Shaping a nanobody against a stress-response A/B barrel protein

Our target is a stress-response A/B barrel domain-containing protein from the fungal family Ceratobasidiaceae. The site combines helices rich in charged side chains with largely hydrophobic residues on nearby strands and loops.

Here is the target sequence: MSDRFVVFVTIVPKTPEQQKDVVQLLHDVRPAWLALPGSLSHDVGTAKDGDELGTVYLTEIYSSPQGLTDFSKIPEHDQMKEKLMPIIQADKLVITQVVTNGEFSK

And here is the starting nanobody: QVQLQESGGGLVQPGGSLRLSCAASGFTLIQHAMSWVRQAPGEGREWVSGIDSFEGATDYADSVKGRFTIARDNVKNTLYLLMDSLKSDDTAVYYCAKGRKFSITEDLSDFDSWGQGTQVTVSS

Backbone model:
């Protein structure tokens, strides 16, 4: 029984100075994302010690793959990507989809 | 410029399987929403399946859900449609289509580039 559908995304901005802009775009979509019934967790991070590329890491957790599909259909998804595309190195985008087989929490 | 070339169609018996391919050139496939659309003889075009830009969310028409799988290979810049449990009603020309927007769309007017199509024929 799969508990969750997890999407890991690695985003390299076109310049390291644009890291903040990438983070802001990801944060700006959160309210619309959280309103969807399948959305569980949306975490945006950067390297603990920094890095010269300014890489941004995104983890999205859904109750099922349908959650990602529902997000892909709202206007805020398209609007976010319109702003994101010009400021990222799209050829370095890494996306990994995972089904977890259990949960551990405190 | 932008070119989409489908392949992998053919004649297959009911219950059979096929894999369609769509080789993309002139653009990076992962950056766009992509779809498969089919046209049965004498019918209009019907959206079959889509995959969104980047995250790869997928969606399917009810008529193919559970039988068809959309996938992509970003290294080969190629879109796939894996078709299982084929029925006579699946007989159609299958087109690969590039979306104007980043999100999955079933609206045929939102596609700005089309392939030439590949024929799938399911008959006993």
């Amino acid at each position: 029984m799969s508990d969750r559908f997890v999407v890991f995304v690695t985003i390299v901005p076109k310049t390291p100075e644009q890291q903040k802009d990438v983070v802001q775009l990801l944060h700006d979509v959160r309210p619309a994302w959280l309103a969807l019934p399948g959305s569980l967790s949306h975490d945006v991070g950067t390297a603990k010690d920094g890095d010269e590329l300014g890489t941004v890491y995104l983890t999205e957790i859904y109750s099922s793959p349908q959650g990602l599909t529902d997000f892909s259909k709202i206007p805020e998804h398209d609007q976010m990507k319109e702003k994101l595309m010009p400021i990222i190195q799209a050829d370095k985008l890494v996306i990994t989809q995972v089904v977890t087989n259990g949960e551990f929490s405190k | 410029q932008v070119q989409l070339q489908e392949s992998g169609g053919g004649l297959v018996q009911p219950g059979g399987s096929l894999r369609l391919s769509c080789a993309a050139s002139g653009f990076t496939l992962i950056q766009h929403a992509m779809s498969w659309v089919r046209q049965a003889p004498g019918e209009g075009r019907e959206w079959v399946s889509g995959i969104d830009s980047f995250e790869g969310a997928t969606d399917y028409a009810d008529s193919v859900k559970g039988r068809f799988t959309i996938a992509r290979d970003n290294v080969k810049n190629t879109l796939y449609l894996l078709m299982d449990s084929l029925k006579s009603d699946d007989t159609a020309v299958y087109y690969c289509a590039k979306g104007r927007k980043f999100s999955i769309t079933e609206d045929l007017s939102d596609f700005d580039s089309w392939g030439q199509g590949t024929q799938v024929t399911v008959s006993s």

Every structure and outcome we discuss is a model's prediction, and none comes from experiment. Numbering runs sequentially along each chain, without an antibody scheme.

Initially, the binder's CDR2 rests Phe54 against the target's Lys81, Met85, Ala90 and Leu93. Binder Asp52 and Glu55 form salt bridges with target Lys81, and binder Asp59 with target Lys73. From CDR3, Phe102 lies along the helix bearing that Lys81. Each trial is compared with the parent, the best design so far.

We begin with S53E and F102Y, which leave the modelled interface about as good as before. Binder position 53 loses its hydrogen bonds to target Lys81, while tyrosine keeps the phenylalanine's packing partners. New packing by binder Ile30 and Phe54 may offset the loss. We keep the parent.

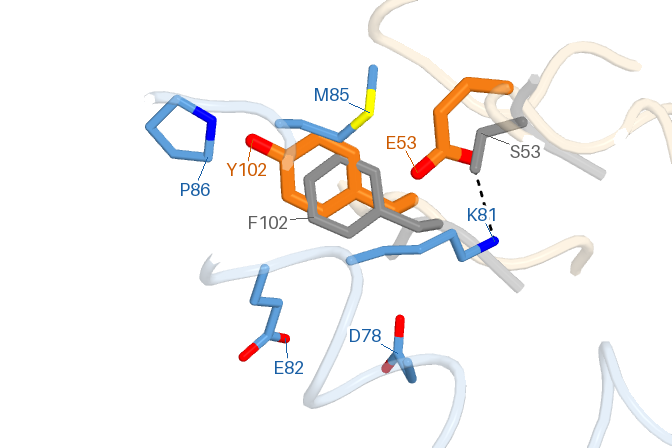
S53E and F102Y near target Lys81, Glu82 and Met85, with old side chains gray, new ones orange and target residues blue. In every panel, a dashed line is a polar contact in that particular model; some don't hold up in repeat predictions, and the text doesn't count them.

Next come D52K and D59N, which the calculation strongly disfavors. The aspartates had paired with target Lys81 and Lys73, and the variant cannot be placed reliably. Reversing one charge and erasing the other probably suits those lysines poorly, though we cannot divide the blame.

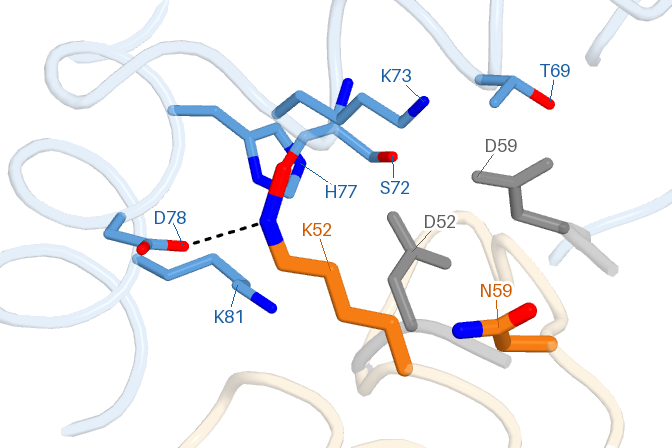
D52K and D59N near target Lys73 and Lys81.

With S53P and T58S, the nanobody is predicted to bind more weakly. The backbone hydrogen bonds to target Lys81 and Thr69 survive, but Ser53's side-chain bond from the binder goes. Proline may constrain the loop awkwardly, or the threonine's methyl group may matter.

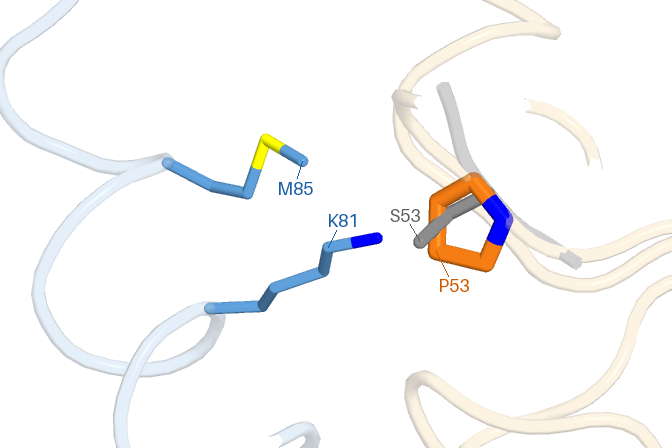
S53P beside target Lys81 and Met85.

Now we try D59T alone, and the modelled interface improves. The salt bridge to target Lys73 disappears, and threonine only grazes target Thr69. Elsewhere, binder Ile30 gains target Leu93, and binder Phe54 reaches target Val9 and Ile11. That hydrophobic packing may outweigh the lost polar contacts. This becomes the parent.

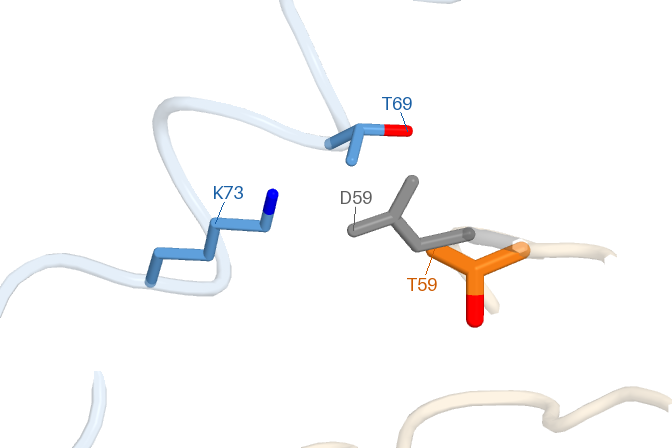
D59T beside target Thr69 and Lys73.

The mutation I30S is predicted to be damaging. Isoleucine leaned on target Leu93 and Ile95, whereas serine finds no lasting partner. The pose shifts, and binder Phe54 leaves target Val9 and Ile11, suggesting that the isoleucine steadies this hydrophobic edge.

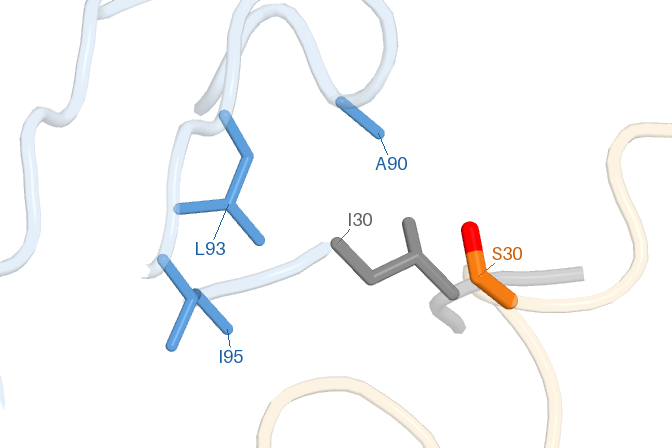
I30S near target Ala90, Leu93 and Ile95.

Together, F54M, T59D and S109G are favored by the calculation. Methionine gives up target Val9 and Ile11 but keeps Lys81, Leu84, Met85 and Leu93. The restored aspartate again pairs with target Lys73, and binder position 109 makes no stable contact either way. This trial alone cannot assign credit, and all three mutations go forward.

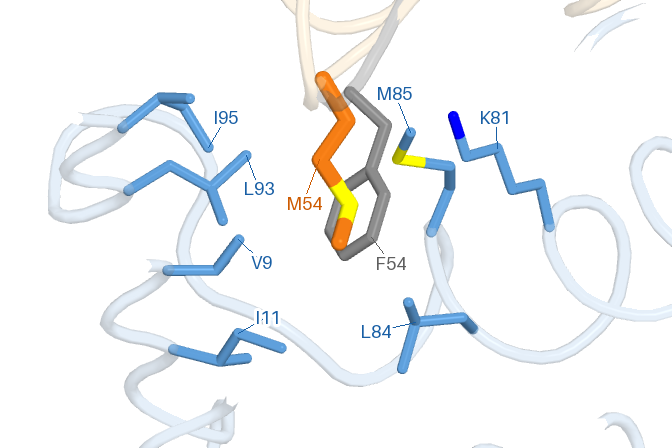
F54M among target Lys81, Leu84, Met85 and Leu93.

When we apply M54F, the modelled interface deteriorates sharply. Phenylalanine touches target Met85, Leu93 and Ile95 but loses Lys81 and Leu84, and binder Ile30 and Glu55 also shed packing. This single reversal shows that methionine matters in this background, perhaps because a flexible chain fits where a rigid ring disturbs its neighbours.

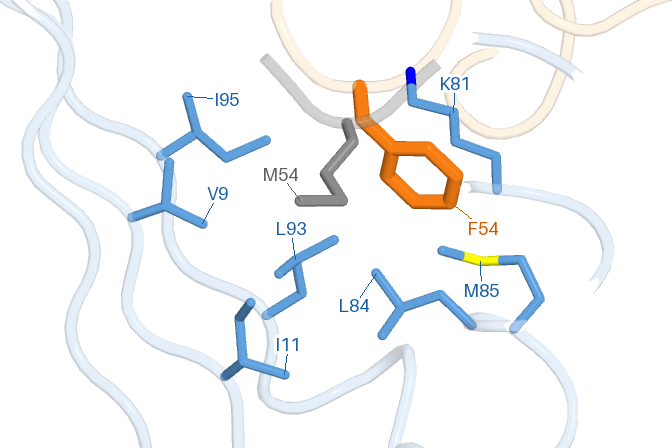
M54F among target Leu84, Met85, Leu93 and Ile95.

The combination of E55V, G56Y and F102E is predicted to be very damaging. No dependable binding arrangement emerges. In the parent, binder Glu55 pairs with target Lys81, binder Gly56 bonds to target Gln97 through its backbone, and binder Phe102 covers target Met85. Lost charge pairing, crowding and lost packing could all contribute.

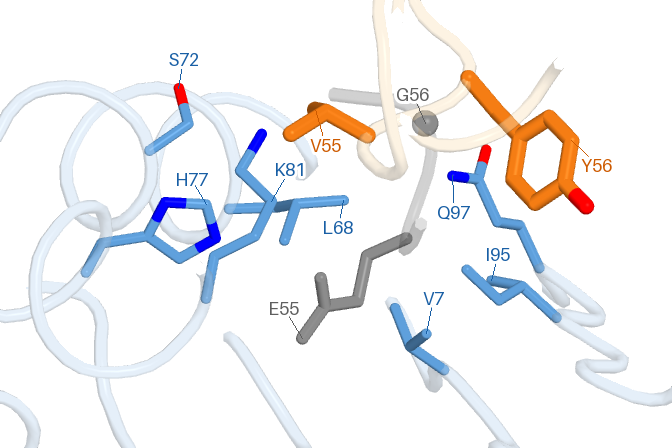
E55V and G56Y near target Val7, Lys81 and Gln97.

With A33M and S53A, the nanobody is predicted to bind more tightly. Binder position 33 has no persistent target contact before or after, and alanine keeps only the backbone bond to target Lys81. Binder Asp52 trades its salt bridge with that lysine for a hydrogen bond to target Ser72, which binder Ile104 now also engages. Either mutation might help the loops settle, and both enter the parent.

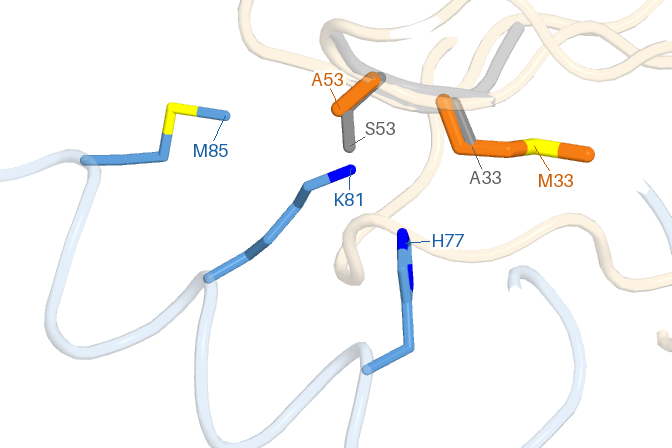
A33M and S53A with target His77, Lys81 and Met85.

Our next trial brings T28I, A53W and F102E, and the calculation heavily disfavors it. Binder position 28 stays peripheral. Tryptophan gains packing that includes target Met85, but binder positions 54 and 102 both lose that residue. The large ring may compete for space, while glutamate may be unwelcome near target Asp78 and Glu82.

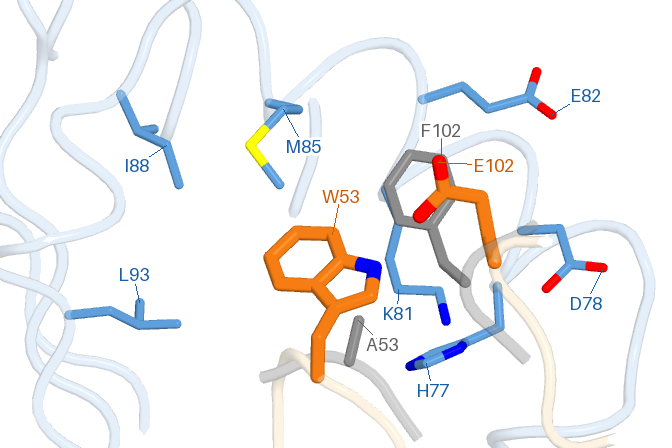
A53W and F102E near target Asp78, Glu82 and Met85.

On its own, T58P makes the modelled interface deteriorate. The backbone bond to target Thr69 persists, binder Glu55 loses target Val7, and binder Asp52 gains target His77. These contacts do not clearly explain the result, though proline's rigidity might.

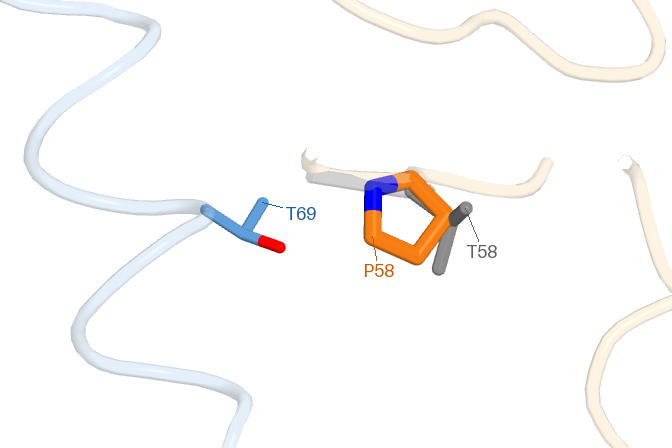
T58P beside target Thr69.

Pairing A57L with F102E is predicted to weaken binding greatly. The variant has no trustworthy placement, so we reason from the parent. Leucine may be too large where alanine met target Leu68, and glutamate replaces an aromatic face with negative charge beside acidic target residues.

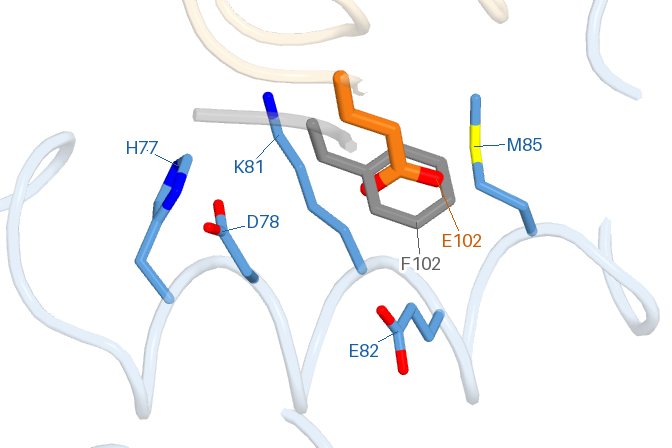
F102E near target Asp78, Lys81 and Glu82.

Then we have G56L and D59E, strongly disfavored by the calculation. Leucine adds packing against target Ile95 and Gln97, and glutamate retains the salt bridge to target Lys73. The contacts offer little explanation, although the binder's loop may need glycine's backbone freedom.

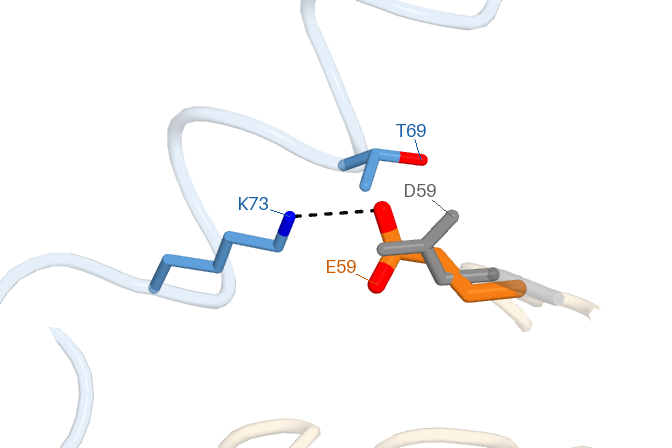
D59E beside target Thr69 and Lys73.

Under T28N, D59Y and F102V, the modelled interface deteriorates severely. Asparagine picks up target Ala90, but tyrosine cannot form the salt bridge to target Lys73. Valine keeps only target Lys81, letting go of Asp78, Glu82 and Met85. Reduced coverage of the helix is a plausible cause, though it is not isolated here.

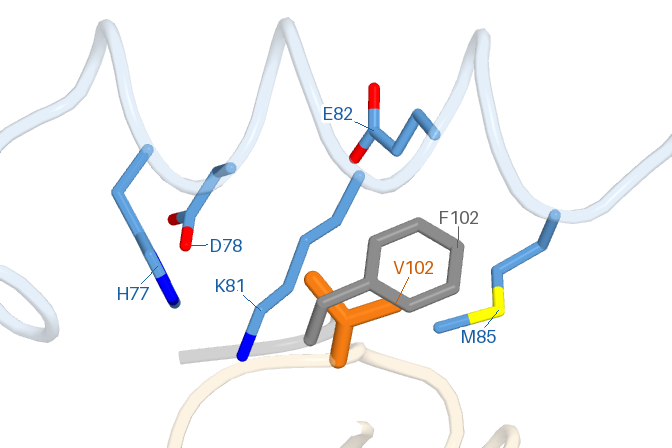
F102V near target Lys81, Glu82 and Met85.

The mutations Q31E and M54P are predicted to be tolerated, with no clear gain. Glutamate keeps target Ala90 and loses Met85. Proline loses target Leu84 but retains the methionine's other partners, so a compact nonpolar residue can apparently serve here. The parent stays.

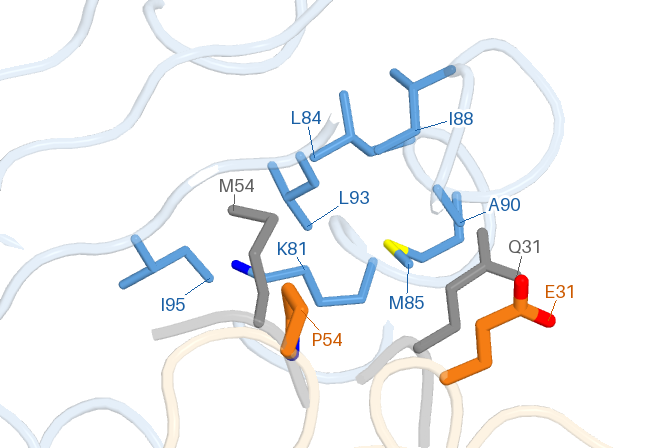
Q31E and M54P near target Met85, Ala90 and Leu93.

For D52T, G56H and A57E, the prediction is much weaker binding. The model finds no convincing way to seat this variant. The original residues met target Ser72, Gln97 and Leu68 respectively, and added bulk or charge may be hard to fit along so close an approach.

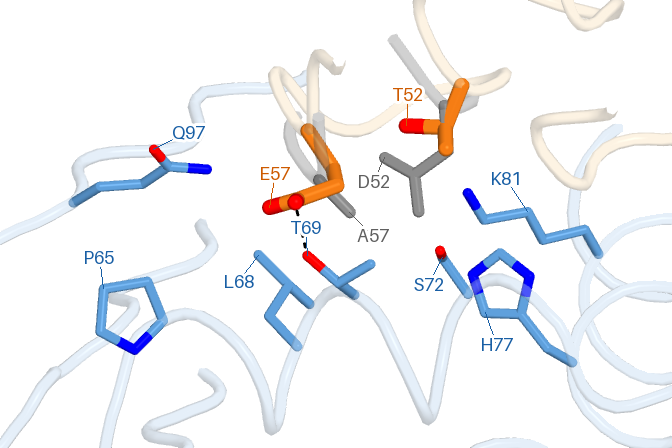
D52T and A57E near target Leu68, Ser72 and Lys81.

Taking G56A with D59G gives a design the calculation disfavors. Alanine preserves the backbone bond to target Gln97, but glycine abandons target Thr69 and Lys73, and binder Thr58 loses its hydrogen bond too. This end of CDR2 seems to loosen, although alanine may carry its own cost.

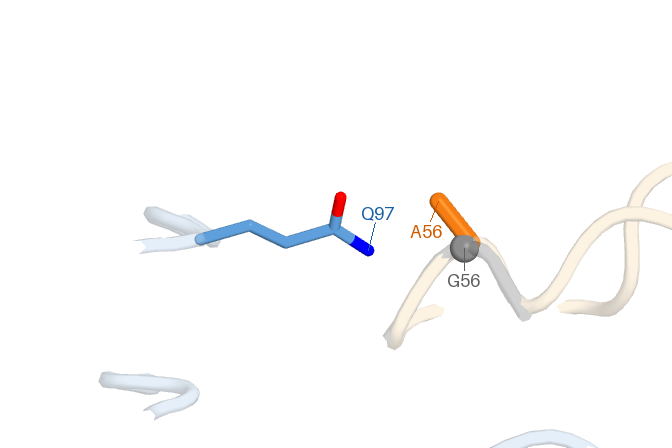
G56A beside target Gln97.

The set E55R, A57T and S103K is predicted to be highly damaging. No reliable complex results. Binder Glu55 had paired with target Lys81, and binder Ser103 had hydrogen-bonded to target Ser72, His77 and Asp78. Long positive side chains could crowd these places and repel that lysine.

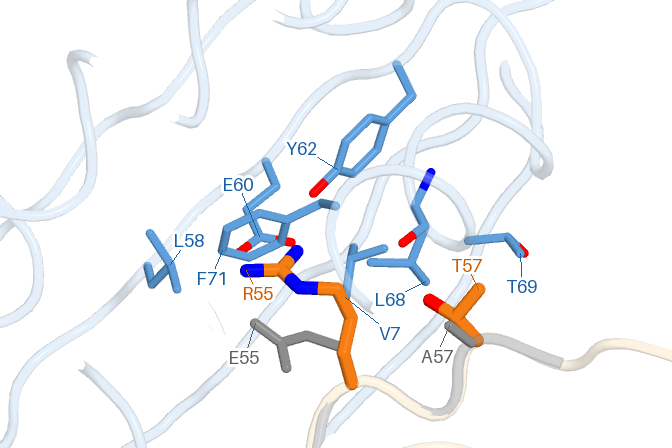
E55R and A57T laid onto the parent's pose, near target Val7, Glu60 and Leu68.

The best design overall therefore carries A33M, S53A, F54M and S109G. The calculation favors it greatly over the start and models its interface with confidence.

Here is its sequence: QVQLQESGGGLVQPGGSLRLSCAASGFTLIQHMMSWVRQAPGEGREWVSGIDAMEGATDYADSVKGRFTIARDNVKNTLYLLMDSLKSDDTAVYYCAKGRKFSITEDLGDFDSWGQGTQVTVSS

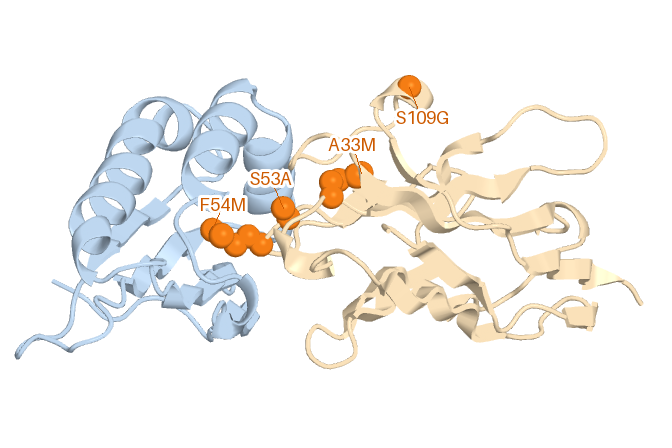
The whole final complex, with the target pale blue, the binder pale orange and side chains that differ from the start as orange spheres.

So what does this target want? The predictions favor nonpolar cover for its patch around Met85, Leu93 and Ile95, supplied by binder Ile30 and Met54, each supported by a single-mutation trial. They favor Ala53 with Met33 in the binder, tested only as a pair. The best model also keeps binder Asp52 and Ile104 at target Ser72, acidic binder Glu55 at target Lys81, and the binder's aromatic Phe102 and small, polar Ser103 along the helices. Binder Asp59 pairs with target Lys73, but threonine's earlier success suggests that this bridge is negotiable.

On the binder, the predictions argue against serine at 30, phenylalanine at 54 and proline at 58. From combined mutations, and so with less certainty, they also discourage positive charge at 52, 55 or 103, anything larger than Gly56 and Ala57, tryptophan at 53, and glutamate or valine at 102. What they favor is a compact CDR2, with acidic residues facing the target's lysines and well-fitted hydrophobic side chains alongside.